# Side-chain replacements in a minibinder against a GAF domain-containing protein

The target was a GAF domain-containing protein from Streptosporangiaceae.

Target sequence: MASDAPSVLENILTGMADLAGVDGAALMLLDGQDRLRAIGATDDDGVLLESAQESVGDGPAIESAASGGLVAIPDLHAARPVGFPNVAVHAPPVRAVLSVPLIEDRELIGVLDFYARDGRVWDRTEAEAGARLGELMVIVLQVLAEIRTDRAPSGQL

Starting minibinder: MSEFEEFLREKASELIEELAEALRSAYEEIGPEDDGGRRAGLRELERRFYEKAEKYLDEILKLAAAR

Here is the predicted structure of the unmutated complex.
Amino acid sequence: MASDAPSVLENILTGMADLAGVDGAALMLLDGQDRLRAIGATDDDGVLLESAQESVGDGPAIESAASGGLVAIPDLHAARPVGFPNVAVHAPPVRAVLSVPLIEDRELIGVLDFYARDGRVWDRTEAEAGARLGELMVIVLQVLAEIRTDRAPSGQL
Amino acid sequence: MSEFEEFLREKASELIEELAEALRSAYEEIGPEDDGGRRAGLRELERRFYEKAEKYLDEILKLAAAR
Repeated sequence: MASDAPSVLENILTGMADLAGVDGAALMLLDGQDRLRAIGATDDDGVLLESAQESVGDGPAIESAASGGLVAIPDLHAARPVGFPNVAVHAPPVRAVLSVPLIEDRELIGVLDFYARDGRVWDRTEAEAGARLGELMVIVLQVLAEIRTDRAPSGQL
Repeated sequence: MSEFEEFLREKASELIEELAEALRSAYEEIGPEDDGGRRAGLRELERRFYEKAEKYLDEILKLAAAR
């Protein structure tokens, strides 16, 4: 967002969103205090979605991290318990969300969110594709950590 | 559906190429004097990625085609 060129992570998130057939993807990672922190997204709506969940401390990614399972929300703007209107108000275009827990060696390390700007009932095929992309994201994150992704993708322009 | 399948294959290829470029950059940054376990570790991660990416992306494409 602040840089001119998309980072490697942003390009990878875009590719995964395209493969999942959704409007965007976004990533949260656990910090040293087991809090989910917004890391990156394919567009501004994904940034707002993840920032809102981080700030509110609630949302489909937070629930996915707590359960260790997929969380599928047909419409984020719906009333509780179906949706998360307190989160949705900060990312108005975001409707459907599929939150995929990222697990490395039986340890939760983050959550990958897929989102759409229309309401969607997430079927088993879509959930399975999301889960497979989550497993690939774990390996991507391991690679990026070896090349110190927090420094390399941001560029030194 | 040939057109949709071709689109997904193109996106899968782009994803793989993005990571391959990042790996190439990492190998260049390590340099010849930093041999330790870093090159072996990156090579193992590269192997794991291509092994799973080929399998999972093929599965995703088959799921999309069955839709």

All structures and outcomes described here are computational predictions, and none was measured experimentally.

## 1. L63→M

As long as L63→M was included, the binder was predicted to outbind the starting design. Near the end of the binder's second helix, methionine lay against target T125 and E128, just as leucine had. The difference appeared nearby, where binder R67 gained salt bridges with target D123 and E126. The flexible, unbranched side chain may have let the binder's tail settle closer to these acidic residues. This variant became the incumbent, the design to beat.

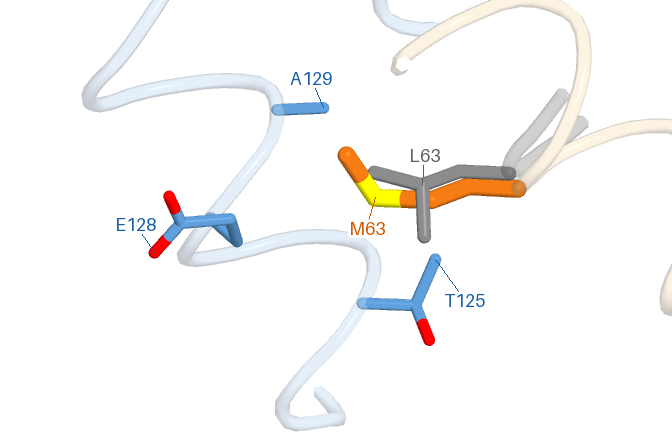
L63→M beside target T125, E128 and A129, with the old side chain in gray, the new one in orange and target residues in blue. Each close-up shows one of several predicted models, with close polar atoms joined by dashes; the text goes by what most predictions agree on, which may be fewer bonds.

## 2. G31→Y

Once G31→Y was made, the predicted interaction was severely undermined. The glycine, in the loop between the binder's helices, had made no consistent target contact, and the tyrosine variant could not be placed reliably. Lost contacts therefore offered no explanation; the loop may have needed backbone angles that glycine adopts most easily.

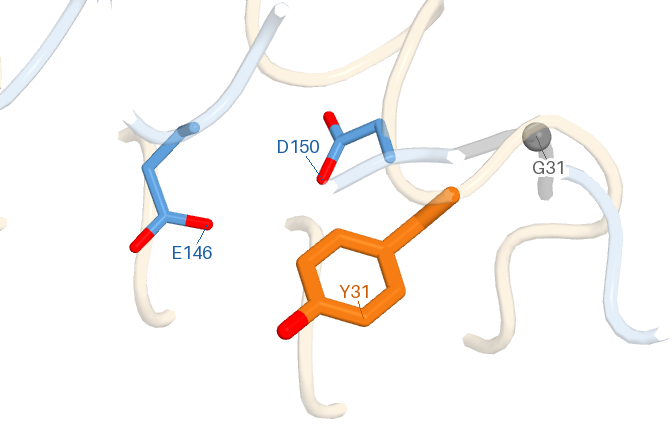
G31→Y, laid onto the earlier design's pose, with target E146 and D150.

## 3. I60→V

On this prediction, I60→V would make binding much weaker. In the second helix, isoleucine had rested against target A129 and L133, whereas the valine variant had no dependable binding mode. Valine is shorter by only one carbon, which suggested that this hydrophobic patch required the full reach of isoleucine.

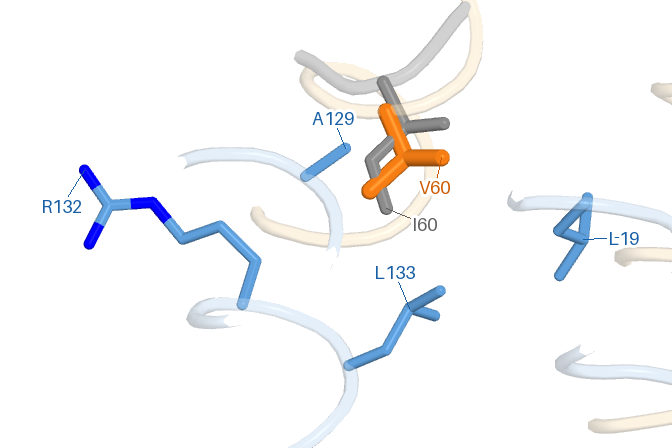
I60→V with target L19, A129, R132 and L133.

## 4. K11→Y

There was reason to expect that K11→Y made binding far weaker. From the first helix, lysine had lain along target D18 and L19 and formed a salt bridge with D18. With tyrosine, the binder's position became uncertain. A neutral, rigid ring probably could not substitute for a side chain offering both a flexible hydrocarbon stem and a positive tip.

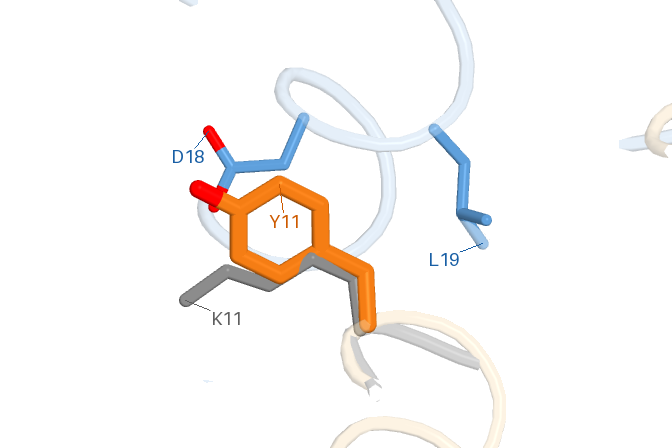
K11→Y with target D18 and L19.

## 5. S25→V

Relative to the incumbent, S25→V made the predicted interaction stronger. Serine, late in the first helix, had only grazed target I147, while valine packed against it. Binder E18 also gained contact with target I12. A small hydrophobic group plausibly suited the isoleucine better than a hydroxyl did, and the replacement joined L63→M in the incumbent.

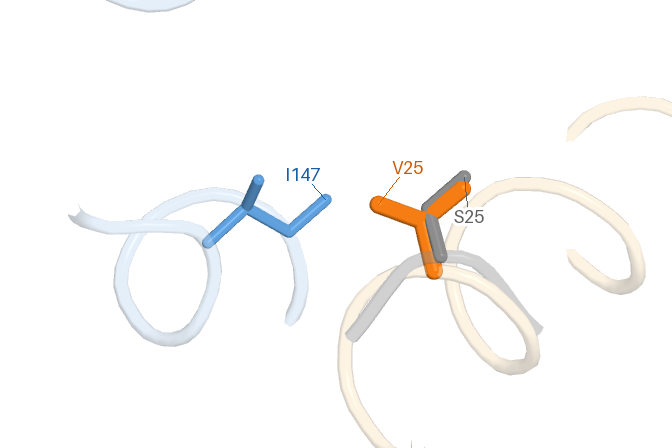
S25→V with target I147.

## 6. L45→I

The L45→I replacement lowered the predicted affinity. Leucine in the second helix had touched both Q142 and V143 of the target, but isoleucine reached only Q142. Binder F49 also lost its contact with target L136, although binder R48 gained a hydrogen bond to Q142. Branching closer to the backbone apparently cost more in hydrophobic packing than that bond repaid.

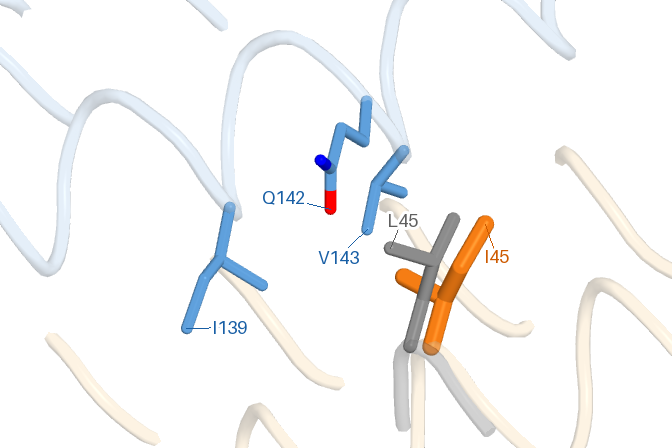
L45→I with target I139, Q142 and V143.

## 7. K52→Q

With K52→Q included, the binder was expected to underperform the incumbent by a wide margin. Midway along the second helix, lysine had paired with target E135 while lying against I139. Glutamine preserved the I139 contact but not the salt bridge, and a contact gained between binder M63 and target E128 did not compensate. The positive charge seemed to be the important feature.

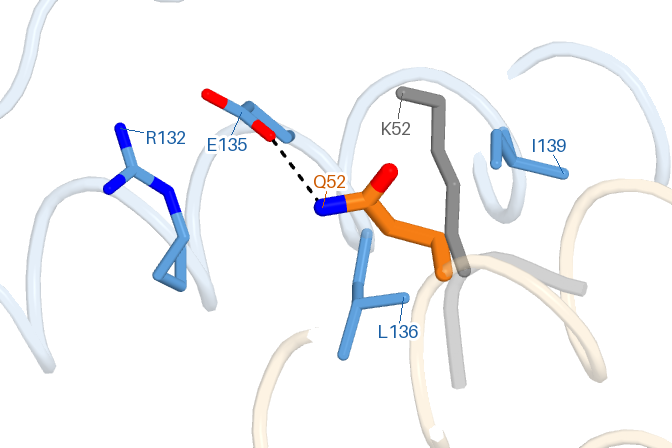
K52→Q with target R132, E135, L136 and I139.

## 8. I60→V

When I60→V was made again, now in the design carrying V25, the modelled interaction was once more greatly undermined. This time the contacts could be read: valine kept target A129 and touched target L19, but lost L133. This supported the inference that the second helix needed a side chain long enough to reach L133.

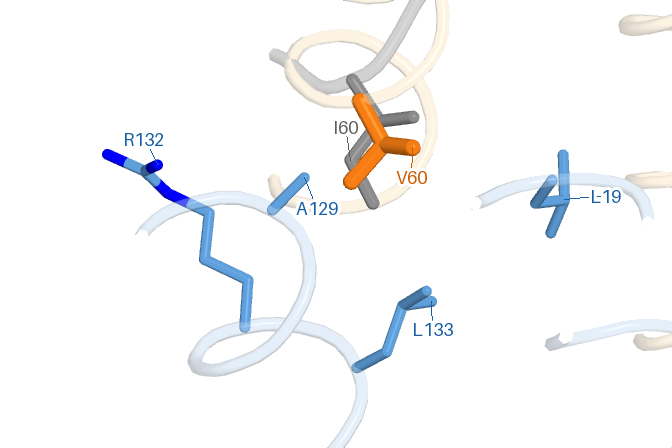
I60→V with target L19, A129, R132 and L133.

## 9. L57→A

According to the prediction, L57→A would weaken binding greatly. Leucine in the second helix had only brushed target L19 and L136, and alanine made no sustained target contact. Binder R67 also came close to the like-charged target R120. The penalty was large for such light contacts, so leucine may also have helped to hold the binder's helices in register.

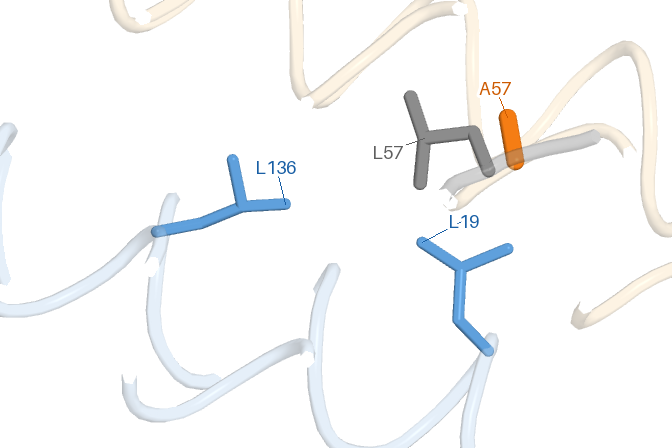
L57→A with target L19 and L136.

## 10. K52→H

There were grounds to expect much weaker binding from K52→H. Like glutamine at this second-helix position, histidine stayed against target I139 but lost the salt bridge with E135. Histidine is shorter than lysine and mostly uncharged at neutral pH, so both variants pointed to a need for a long, positive side chain.

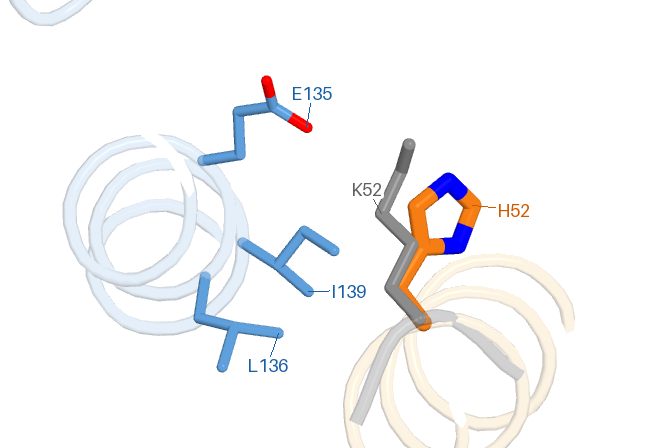
K52→H with target E135, L136 and I139.

## 11. E59→R

Compared with the incumbent, E59→R made the computed interaction weaker. Glutamate in the second helix had formed a salt bridge with target R132, and arginine formed one with target E128 instead. The two pairings were evidently not equivalent, perhaps because the new one left R132 without its partner and put another positive charge nearby.

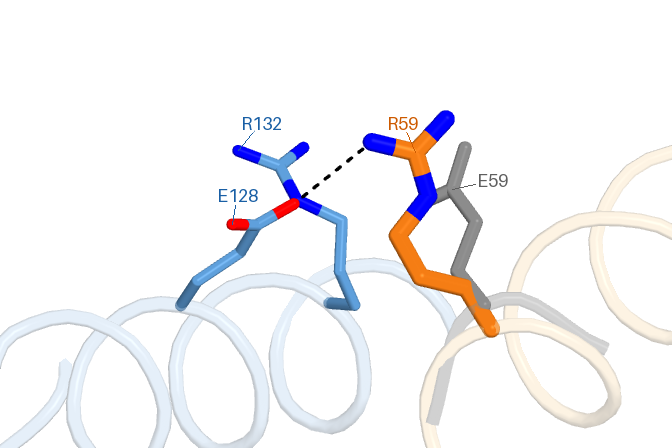
E59→R with target E128 and R132.

## 12. A26→V

For A26→V, the predicted affinity fell sharply. Alanine, late in the first helix, had made glancing contacts with target V143, E146 and I147, and the valine variant yielded no trustworthy complex. Those light contacts may have marked a close approach with no room for a branched side chain, in contrast to binder position 25.

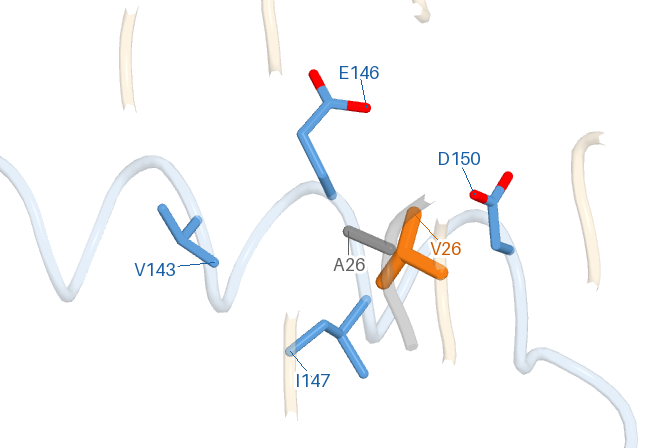
A26→V with target V143, E146, I147 and D150.

## 13. L57→K

A binder carrying L57→K was predicted to fall far short of the incumbent. Leucine had sat lightly against target L19 and L136, and with lysine no reliable arrangement emerged. A charge would be costly in such nonpolar surroundings. Together with the alanine variant, this suggested that the second helix needed both bulk and hydrophobicity here.

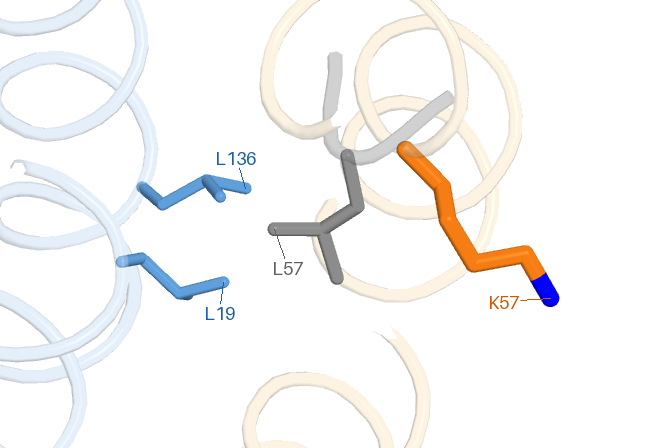
L57→K with target L19 and L136.

## 14. R38→K

Once R38→K was introduced, the modelled interaction was weakened. Arginine, early in the second helix, had held target E146 through a salt bridge and a hydrogen bond to its backbone. Lysine kept the charge but made no lasting target contact. The longer reach and multiple hydrogen-bond donors of arginine were probably needed for this double grip.

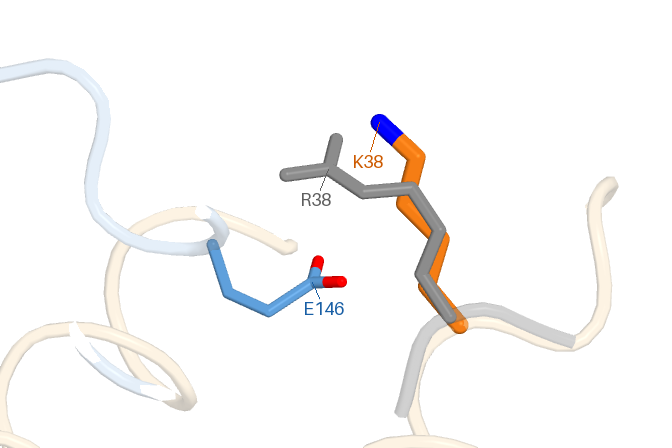
R38→K with target E146.

## 15. A22→R

By this prediction, A22→R would make binding far weaker. Alanine in the first helix had been in slight contact with target V8, V143, L144 and I147, and the arginine variant could not be positioned with confidence. All four neighbors are hydrophobic, so a large charged group probably found neither space nor a partner.

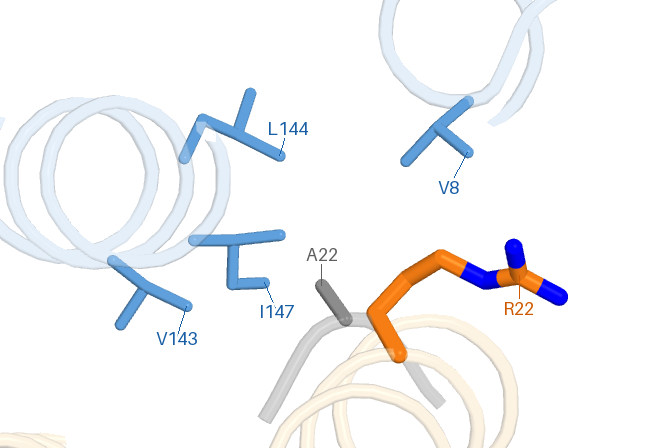
A22→R with target V8, V143, L144 and I147.

## 16. L8→M

There was reason to expect that L8→M made binding stronger. Near the start of the first helix, leucine had only skimmed target D18 and L19, whereas methionine settled against target L19. Its longer, more flexible side chain appeared to close a gap at the edge of the hydrophobic surface. The replacement was carried into the incumbent.

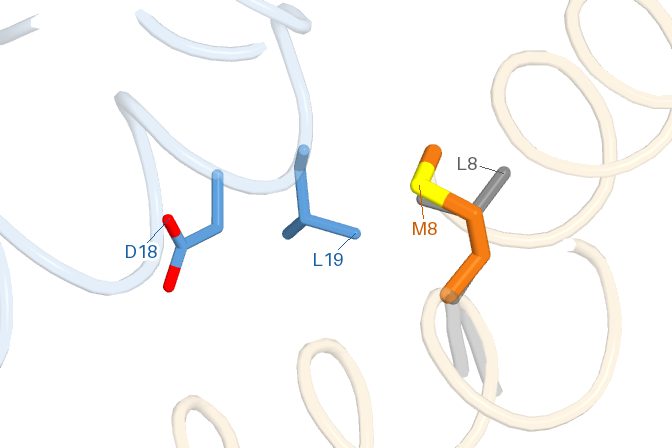
L8→M with target D18 and L19.

## 17. L19→A

Relative to the incumbent, L19→A in the binder strengthened the predicted interaction. This first-helix leucine had packed against target V140 and V143, while alanine merely brushed target I12. Binder F49, however, gained contact with V140. The position's own contacts did not explain the gain, but removing bulk may have let the phenylalanine fit more closely. This variant became the incumbent.

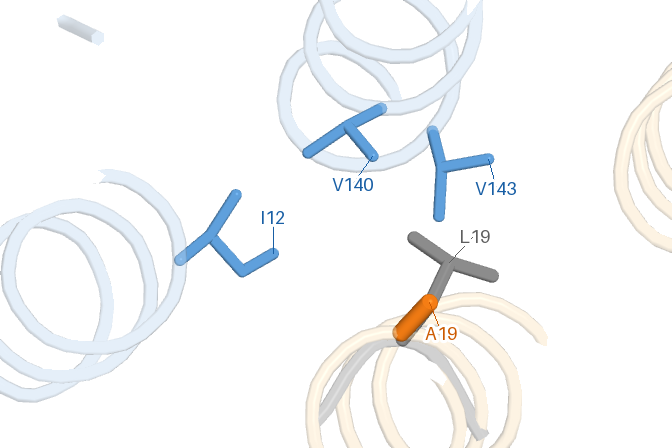
Binder L19→A with target I12, V140 and V143.

## 18. E29→Q

With E29→Q, the predicted affinity stayed about level. At the end of the first helix, glutamine kept the contact that glutamate had made with target I147 and added one with target R151. The negative charge seemed to contribute little at this margin of the interface, and the incumbent was retained.

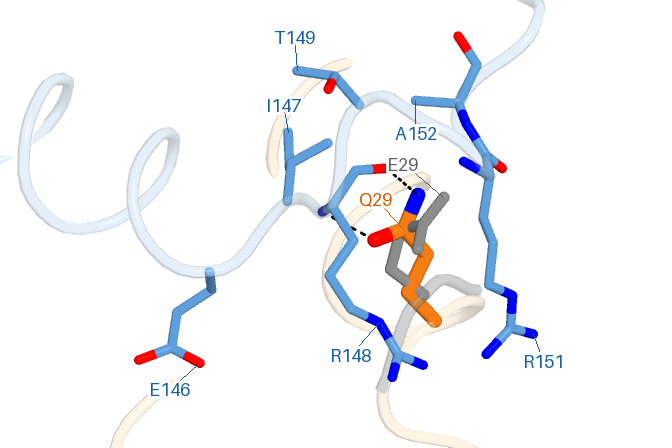
E29→Q with target E146, I147, R148, T149, R151 and A152.

## The final design and the target's preferences

The best design combined L8→M + L19→A + S25→V + L63→M. It was predicted to bind far better than the starting design, through a confidently modelled interface.

Final minibinder: MSEFEEFMREKASELIEEAAEALRVAYEEIGPEDDGGRRAGLRELERRFYEKAEKYLDEILKMAAAR

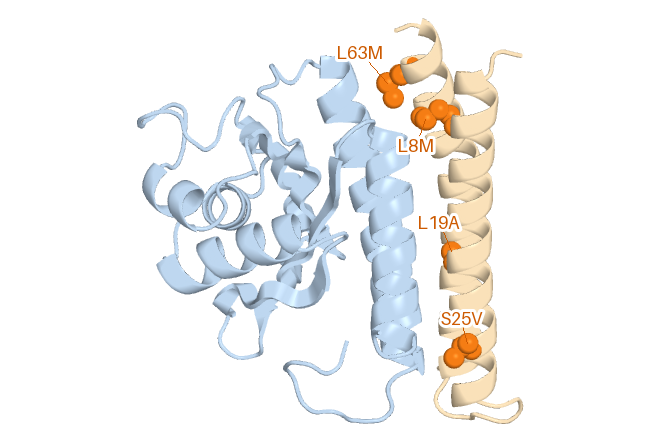
The whole final complex, with the target in pale blue, the binder in pale orange and side chains that differ from the start as orange spheres.

The predictions favored closely fitted hydrophobic side chains along the target's helices. On the binder's second helix, these were leucine at 45 against target Q142 and V143, leucine at 57 against L136, and isoleucine at 60 against A129 and L133. Methionine was preferred to leucine at both ends, with binder position 8 against target L19 and position 63 against T125 and A129. Valine at 25 suited target I147, while alanine was favored over the larger residues tried at binder positions 19, 22 and 26. Binder L15, L23, L42, F49 and Y56 also contributed to the modelled interface, but were never varied.

Around this surface, the predictions favored specific charge pairs: binder K11 with target D18, R38 with E146, K52 with E135, and E59 with R132. Binder R67 added a pairing with target D123, whereas the charge at binder position 29 appeared dispensable.

The changes to avoid, on these predictions, were removing or reversing the charges at binder positions 11, 52 and 59, substituting lysine for R38 or isoleucine for L45, shortening 57 or 60, introducing charge at 22 or 57, enlarging 26, and placing a bulky residue at the loop glycine, G31.